Designing a Nanobody Against RelE

The target is RelE, the toxin of a bacterial addiction module. The site is a mostly helical surface beside a strand, where hydrophobic side chains lie among lysines and arginines.

Target sequence: MSAMKLIEITDAAKNDMRLLPSGQLKKVHEFIYHKLSRRTKPMDEYEDTYRVKANFFKCNIESLSIYFEKEPRGKLIIARITAKTGPY

Starting nanobody sequence: EVQLVESGGGLVQAGGSLRLFCAASGFTFSNYNMAWLRQAPGKRREWVALIFTDGDTSYADSVKDRFTISRDNAKNTVSLQMNSLKPEDTAIYFCARLDLLEVDLWGQGTQVTVSS

Modelled complex:
């Protein structure tokens, strides 16, 4: 089953996901496995995606932000999934 | 004793239909999201369909409007109705249990072959 190693979801991101209703989990799955995993351009060329630092990015999907790292070989590591911030 | 067993695969002509079944045992089925994935020869395993514990579903674009995933919590089964089959649908189909979005249990797979 080795072909599934293009995406890693960290324990922190899994804990974040436990707090999400299924409707939001569906959107997260669609984004990660049907959009993000298929991207061929540099990540900062996508309008929904912002560089946080070096190889770390933030992508906004509806009411959520997904934080991920892109490794040099192309593996994606999903680090956190948070609500978009409201008032500070 | 925790297992998923797929059935219903076989040879079918293009344009035909097939229904896959997955029997789950050894765990509280209604607590888990479930999925079908597939792997064609020489290709990476890909997501086909996902069904959440509340019955909401998600599909790969390549199978939308042709495939339907469903679950029966009383019978501990997941099924995949596949209509308008194409040769490109030829693959081993795997039933999967998800911890949220990550597969933590695989079935052994069932072969679907679509002839032209």
């Amino acid at each position: 089953m080795s072909a599934m190693k293009l995406i890693e979801i960290t324990d922190a991101a899994k804990n974040d996901m436990r707090l999400l209703p299924s409707g939001q989990l569906k959107k997260v799955h669609e984004f990660i496995y049907h959009k993000l995993s298929r991207r061929t351009k540099p990540m900062d060329e996508y309008e929904d995606t912002y560089r946080v630092k070096a190889n770390f990015f933030k992508c906004n999907i509806e009411s959520l932000s997904i934080y991920f790292e892109k490794e040099p070989r192309g593996k994606l590591i999903i680090a956190r999934i948070t609500a978009k911030t409201g008032p500070y | 004793e925790v297992q998923l067993v797929e059935s219903g695969g076989g040879l079918v002509q293009a344009g035909g239909s097939l229904r896959l079944f997955c029997a789950a045992s050894g765990f509280t089925f209604s607590n888990y999201n479930m999925a079908w994935l597939r792997q064609a020869p020489g290709k990476r395993r890909e997501w086909v369909a996902l069904i959440f514990t509340d019955g909401d579903t998600s599909y790969a674009d390549s199978v939308k409007d042709r495939f339907t995933i469903s679950r029966d919590n009383a019978k501990n089964t997941v099924s995949l109705q596949m209509n308008s089959l194409k040769p490109e649908d030829t693959a081993i189909y795997f039933c999967a249990r998800l911890d949220l979005l990550e597969v933590d249990l695989w079935g052994q797979g069932t072969q679907v072959t679509v002839s032209s």

All structures and binding outcomes here are computed predictions, not measurements. Numbering is sequential along each chain, and mutations are always in the binder. At the start, its CDR2 loop lies around target S22 and K26, its CDR3 spans target K14 to H29, and its framework W47 meets target H29 and Y33.

Problem. Binder D54 hydrogen-bonds to target S22, L100 touches target K14, M17 and R18, and L101 touches target M17, L25, V28 and H29. Does the D54V, L100W, L101I variant outperform the starting design?

Solution. No, it is predicted to underperform badly and is discarded. No reliable pose emerges, so contacts cannot show which mutation is responsible.

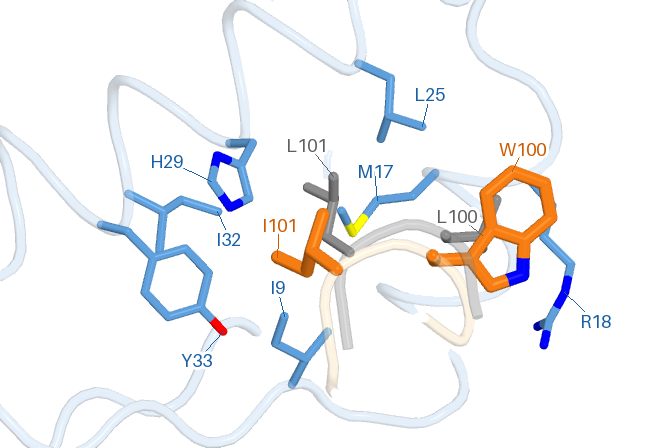
L101I and L100W near target M17, R18, L25 and H29, with old side chains gray, new ones orange and target residues blue. The close-ups each come from a single predicted structure, whose polar contacts are dashed; the discussion ignores those that don't recur across predictions.

Problem. Binder F52 touches target S22, L25 and K26, S58 touches target K26 and hydrogen-bonds to E30, and L101 lies against target M17, L25, V28 and H29. Does the F52Y, S58D, L101Y variant gain or lose predicted affinity?

Solution. Neither; predicted affinity is about conserved, and the starting design stays. The pose shifts and D58 forms a salt bridge with target K26, while Y101 loses target M17 and V28, and binder W47 and L50 leave target H29. Gains and losses may cancel.

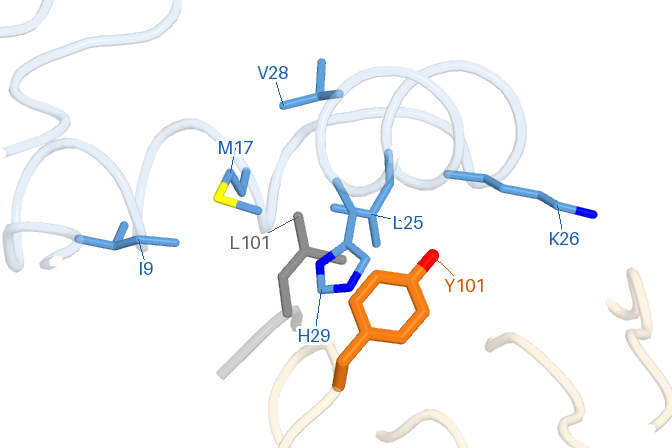
L101Y with target M17, L25, V28 and H29.

Problem. Consider binder L101 alone, against target M17, L25, V28 and H29. Is the L101I variant predicted to bind less well?

Solution. No, better binding is predicted, and this becomes the best design so far. I101 trades target V28 for I9, although binder D99 loses its salt bridge to target R18. Isoleucine branches nearer the backbone, which probably suits this hydrophobic patch.

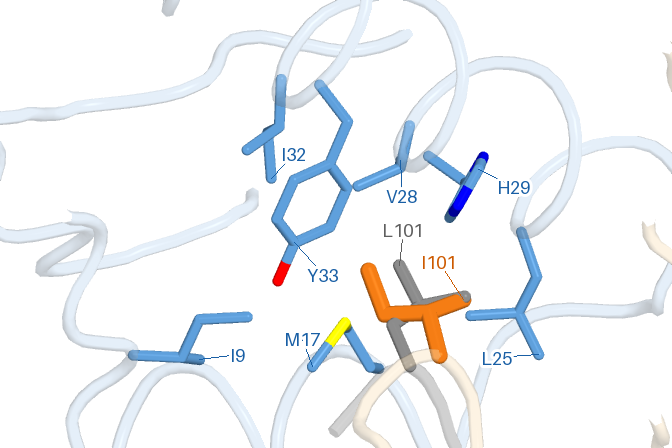
L101I with target I9, M17, L25, V28 and H29.

Problem. Binder F52 rests on target S22, L25 and K26, and L100 now on target M17 and R18. Is predicted binding preserved, improved or reduced following F52L and L100V?

Solution. Improved, by prediction, and both are carried forward. L52 keeps only target S22, but V100 adds target L25, and binder D99 forms salt bridges with target K14 and R18. Smaller side chains may let CDR3 settle closer.

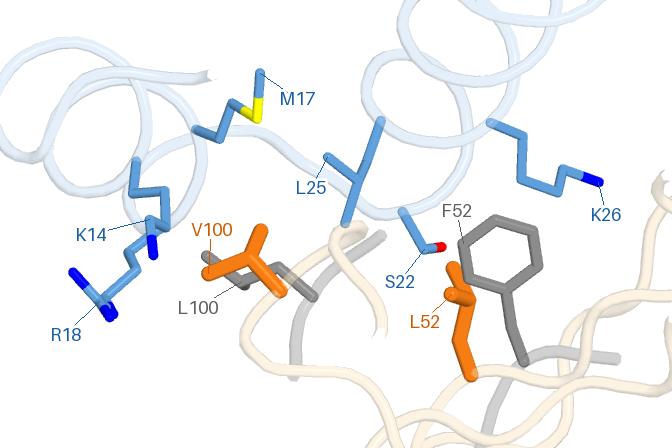
L100V and F52L with target K14, R18, S22 and L25.

Problem. Binder L50 touches target H29, while D56 hydrogen-bonds to target S22 and forms a salt bridge with K26. Are L50H and D56Y expected to make the binder stickier?

Solution. No, it is predicted to be far less sticky, and both are dropped. The pose is uncertain; polarity at 50 or bulk at 56 could be the cause.

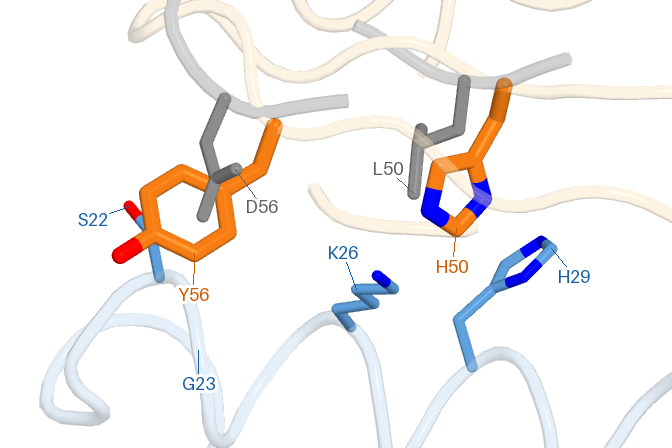
D56Y and L50H with target S22, K26 and H29.

Problem. Binder T53 has no steady target contact, D56 engages target S22 and K26, and the T57 backbone hydrogen-bonds to target K26. Does the T53A, D56S, T57A variant outperform the best design so far?

Solution. Yes, it is predicted to, and all three are kept. A53 still has no steady partner, S56 only grazes the target, A57 retains the backbone bond, and binder L52 gains target L25. These contacts do not readily explain a gain despite a lost salt bridge.

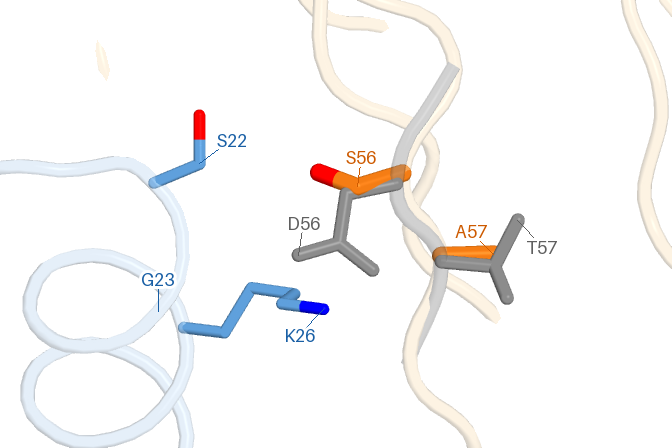
D56S and T57A with target S22, G23 and K26.

Problem. Binder D54 bonds to target S22, S56 grazes target S22 and K26, and I101 nestles among target I9, M17, L25, H29 and Y33. Does the D54H, S56R, I101M variant gain or lose predicted affinity?

Solution. It loses much predicted affinity and is rejected, with no dependable pose. Arginine near target K26 might be repelled, but its effect is not isolated.

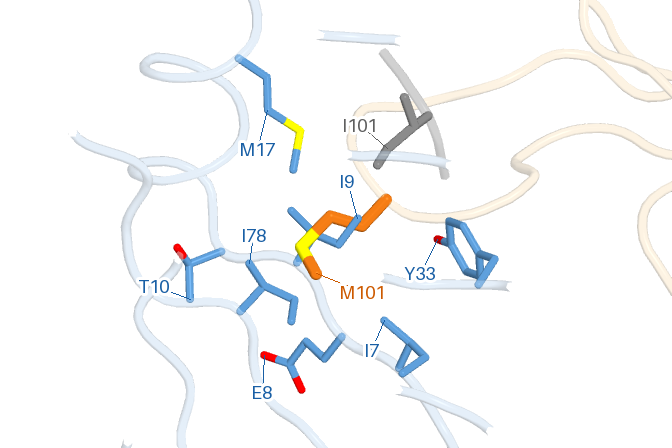
I101M laid onto the earlier design's pose, near target I9, M17 and Y33.

Problem. Binder D54 hydrogen-bonds to target S22. Is the D54N variant predicted to bind less well?

Solution. No, comparable binding is expected, and D54 stays. N54 keeps the bond, and binder S56 gains one to target K26. The charge at 54 appears dispensable.

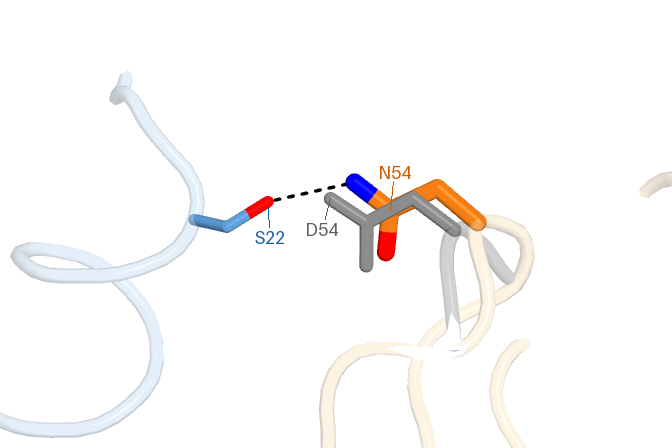
D54N with target S22.

Problem. Binder L52 touches target S22, L25 and K26, D54 bonds to target S22, and I101 fills its hydrophobic patch. Is predicted binding preserved, improved or reduced following L52F, D54E and I101L?

Solution. Predicted binding is greatly reduced, and none is kept. F52 and E54 retain their partners, but L101 exchanges target I9 and Y33 for V28. That plausibly contributes, given the earlier advantage of isoleucine alone.

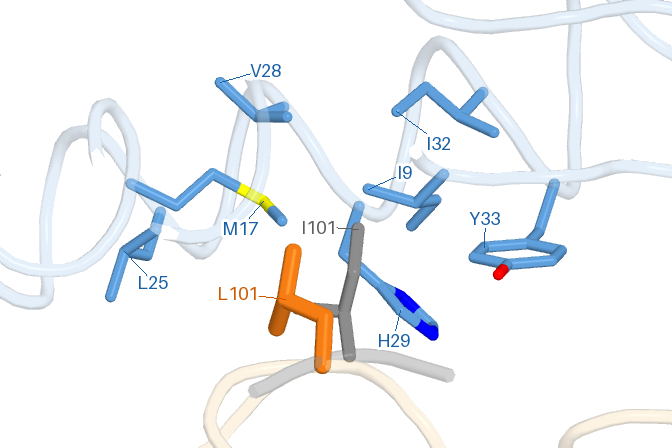
I101L with target I9, V28 and Y33.

Problem. Binder L52, D54 and, faintly, S56 all meet target S22, with L52 also on target L25 and K26. Are L52Y, D54E and S56L expected to make the binder stickier?

Solution. No, it is computed to be far less sticky, so they are discarded. Y52 gains a hydrogen bond to the backbone of target K26, and L56 leans on that residue, but binder A57 loses its bond there and I101 loses target Y33. The larger side chains may displace the loops.

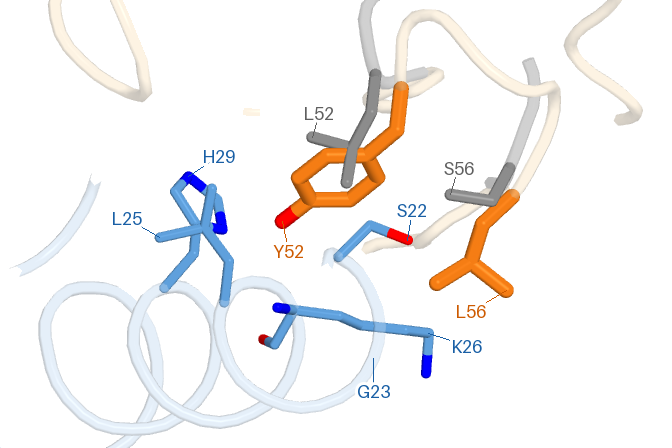
L52Y and S56L with target S22, L25 and K26.

Problem. Binder V100 contacts target K14, M17, R18 and L25. Does the V100L variant outperform the best design so far?

Solution. No, it is predicted to underperform, so valine stays. Binder positions 100 and 52 both lose target L25, and D99 loses its salt bridge to target R18. Compact valine apparently helps its neighbors fit too.

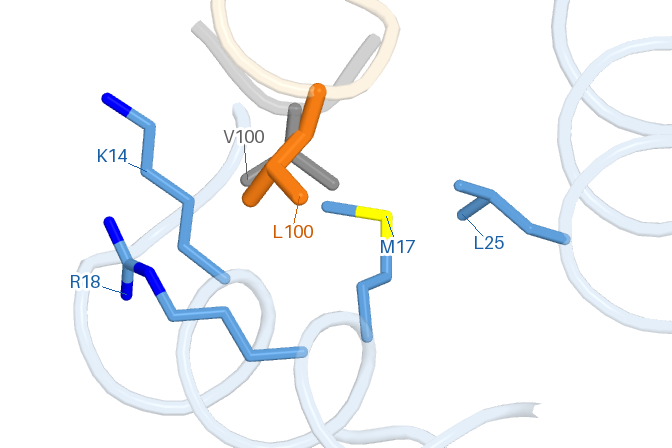
V100L with target K14, M17, R18 and L25.

Problem. Binder S58 rests against target K26. Does the S58R variant gain or lose predicted affinity?

Solution. Predicted affinity falls sharply, and serine stays. No convincing pose is found, but a long, positive side chain beside a lysine suggests repulsion or crowding.

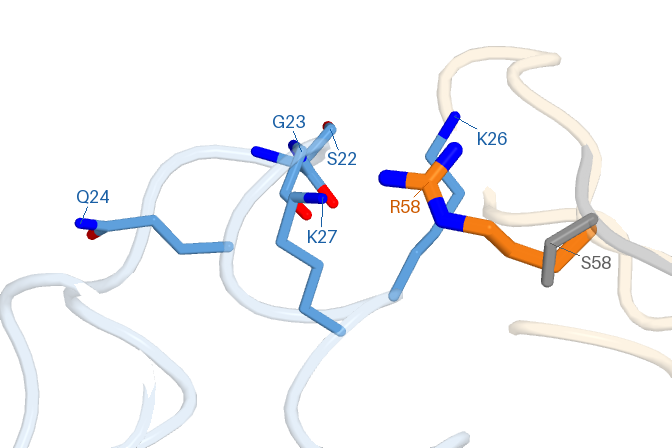
S58R laid onto the earlier design's pose, near target K26 and K27.

Problem. Binder S58 touches target K26, and I101 reaches target I9 and Y33 within its patch. Is the S58F, I101L variant predicted to bind less well?

Solution. Yes, it is predicted to bind much less well, and neither mutation is kept. The pose is unresolved; a ring at 58 may add crowding to the cost of losing isoleucine.

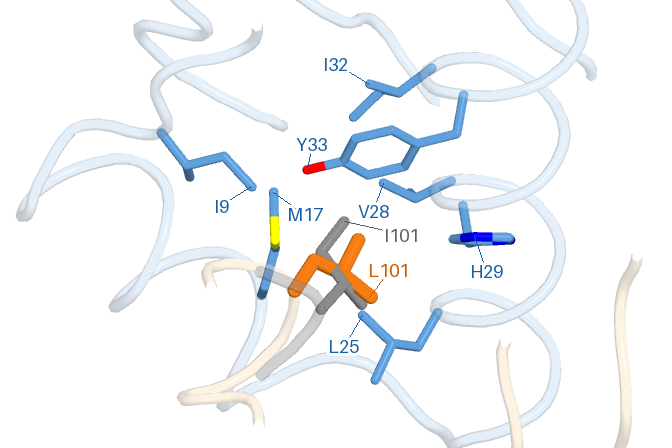
I101L with target I9, M17, L25 and Y33.

Problem. Binder L52 and I101 both touch target L25, while D99 forms salt bridges with target K14 and R18. Is predicted binding preserved, improved or reduced following L52F, D99N and I101Y?

Solution. Modelled binding is greatly reduced, without a trustworthy pose, and the variant is dropped. Asparagine cannot form salt bridges, though the two new rings could also be responsible.

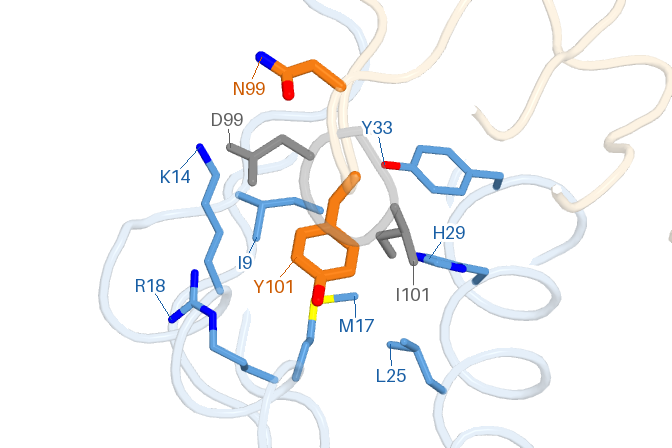
I101Y and D99N with target K14, R18, L25 and H29.

Problem. Binder V100 touches target K14, M17, R18 and L25, while E102 touches target I9 and pairs with the charge of K14. Are V100D and E102W expected to make the binder stickier?

Solution. No, it is expected to be far less sticky, and both are rejected. With no firm pose, one can only suspect the charge introduced beside hydrophobic residues, or the forfeited salt bridge.

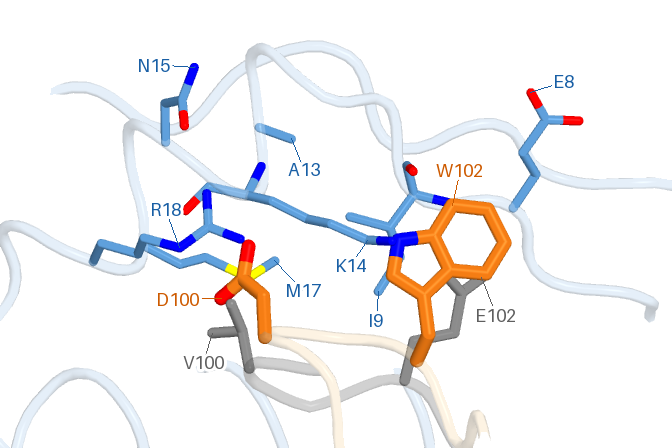
E102W and V100D laid onto the earlier design's pose, near target I9, K14, M17 and R18.

Problem. The backbone of binder A57 bonds to target K26, and I101 sits among target I9, M17, L25, H29 and Y33. Does the A57K, I101R variant outperform the best design so far?

Solution. No, it is predicted to fall far short and is set aside. Its placement is uncertain, but added positive charges probably suit neither the hydrophobic patch nor its basic surroundings.

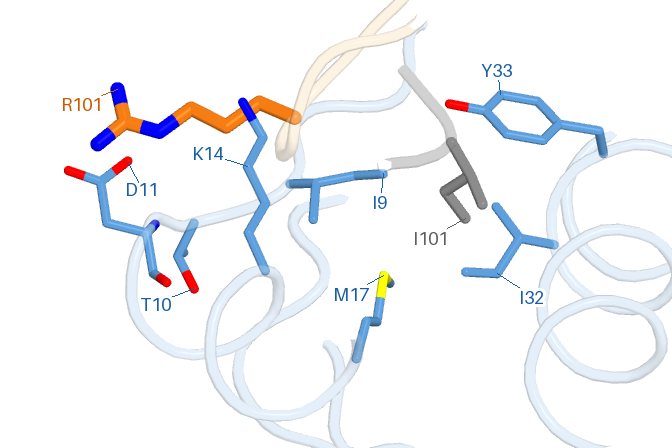
I101R with target I9, K14, M17 and Y33.

Problem. Binder S58 lies against target K26. Does the S58G variant gain or lose predicted affinity?

Solution. It loses predicted affinity, and serine remains. G58 scarcely reaches target K26, so lost packing or added flexibility is the likely cost.

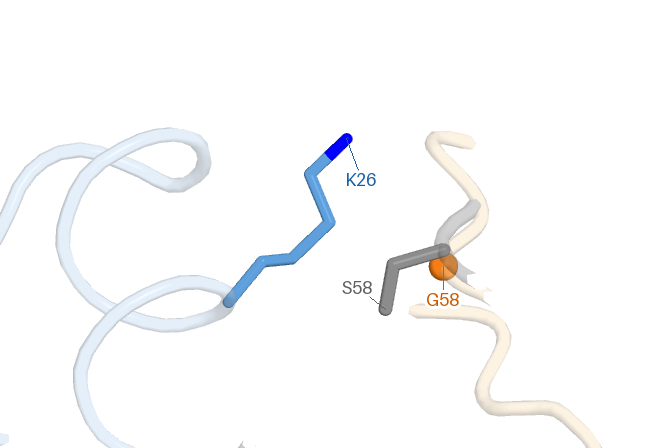
S58G with target K26.

The best design overall carries F52L, T53A, D56S, T57A, L100V and L101I. It is predicted to bind far better than the start, with a confidently modelled interface.

Final sequence: EVQLVESGGGLVQAGGSLRLFCAASGFTFSNYNMAWLRQAPGKRREWVALILADGSASYADSVKDRFTISRDNAKNTVSLQMNSLKPEDTAIYFCARLDVIEVDLWGQGTQVTVSS

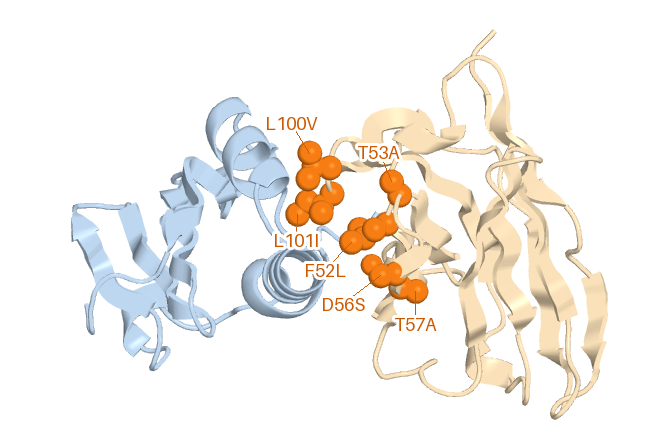
The final complex, with the target pale blue, the binder pale orange and side chains that differ from the start as orange spheres.

What, then, does RelE want from a binder? In CDR3, the predictions favor hydrophobic side chains that branch near the backbone: I101 against target I9, M17, L25, H29 and Y33, and V100 against target M17 and L25. Single mutations support both over leucine. Flanking them, acidic D99 pairs with target K14 and R18, and E102 with target K14, though neither is tested alone.

In CDR2, the predictions favor modest side chains around target S22 and K26: leucine at 52, a short hydrogen-bonding residue at 54, small residues at 53, 56 and 57 as a group, and serine over glycine or arginine at 58. Binder W47 and L50 cover target H29. The changes to avoid are added positive charge and, less certainly, added bulk, since most such mutations are tested only in combination.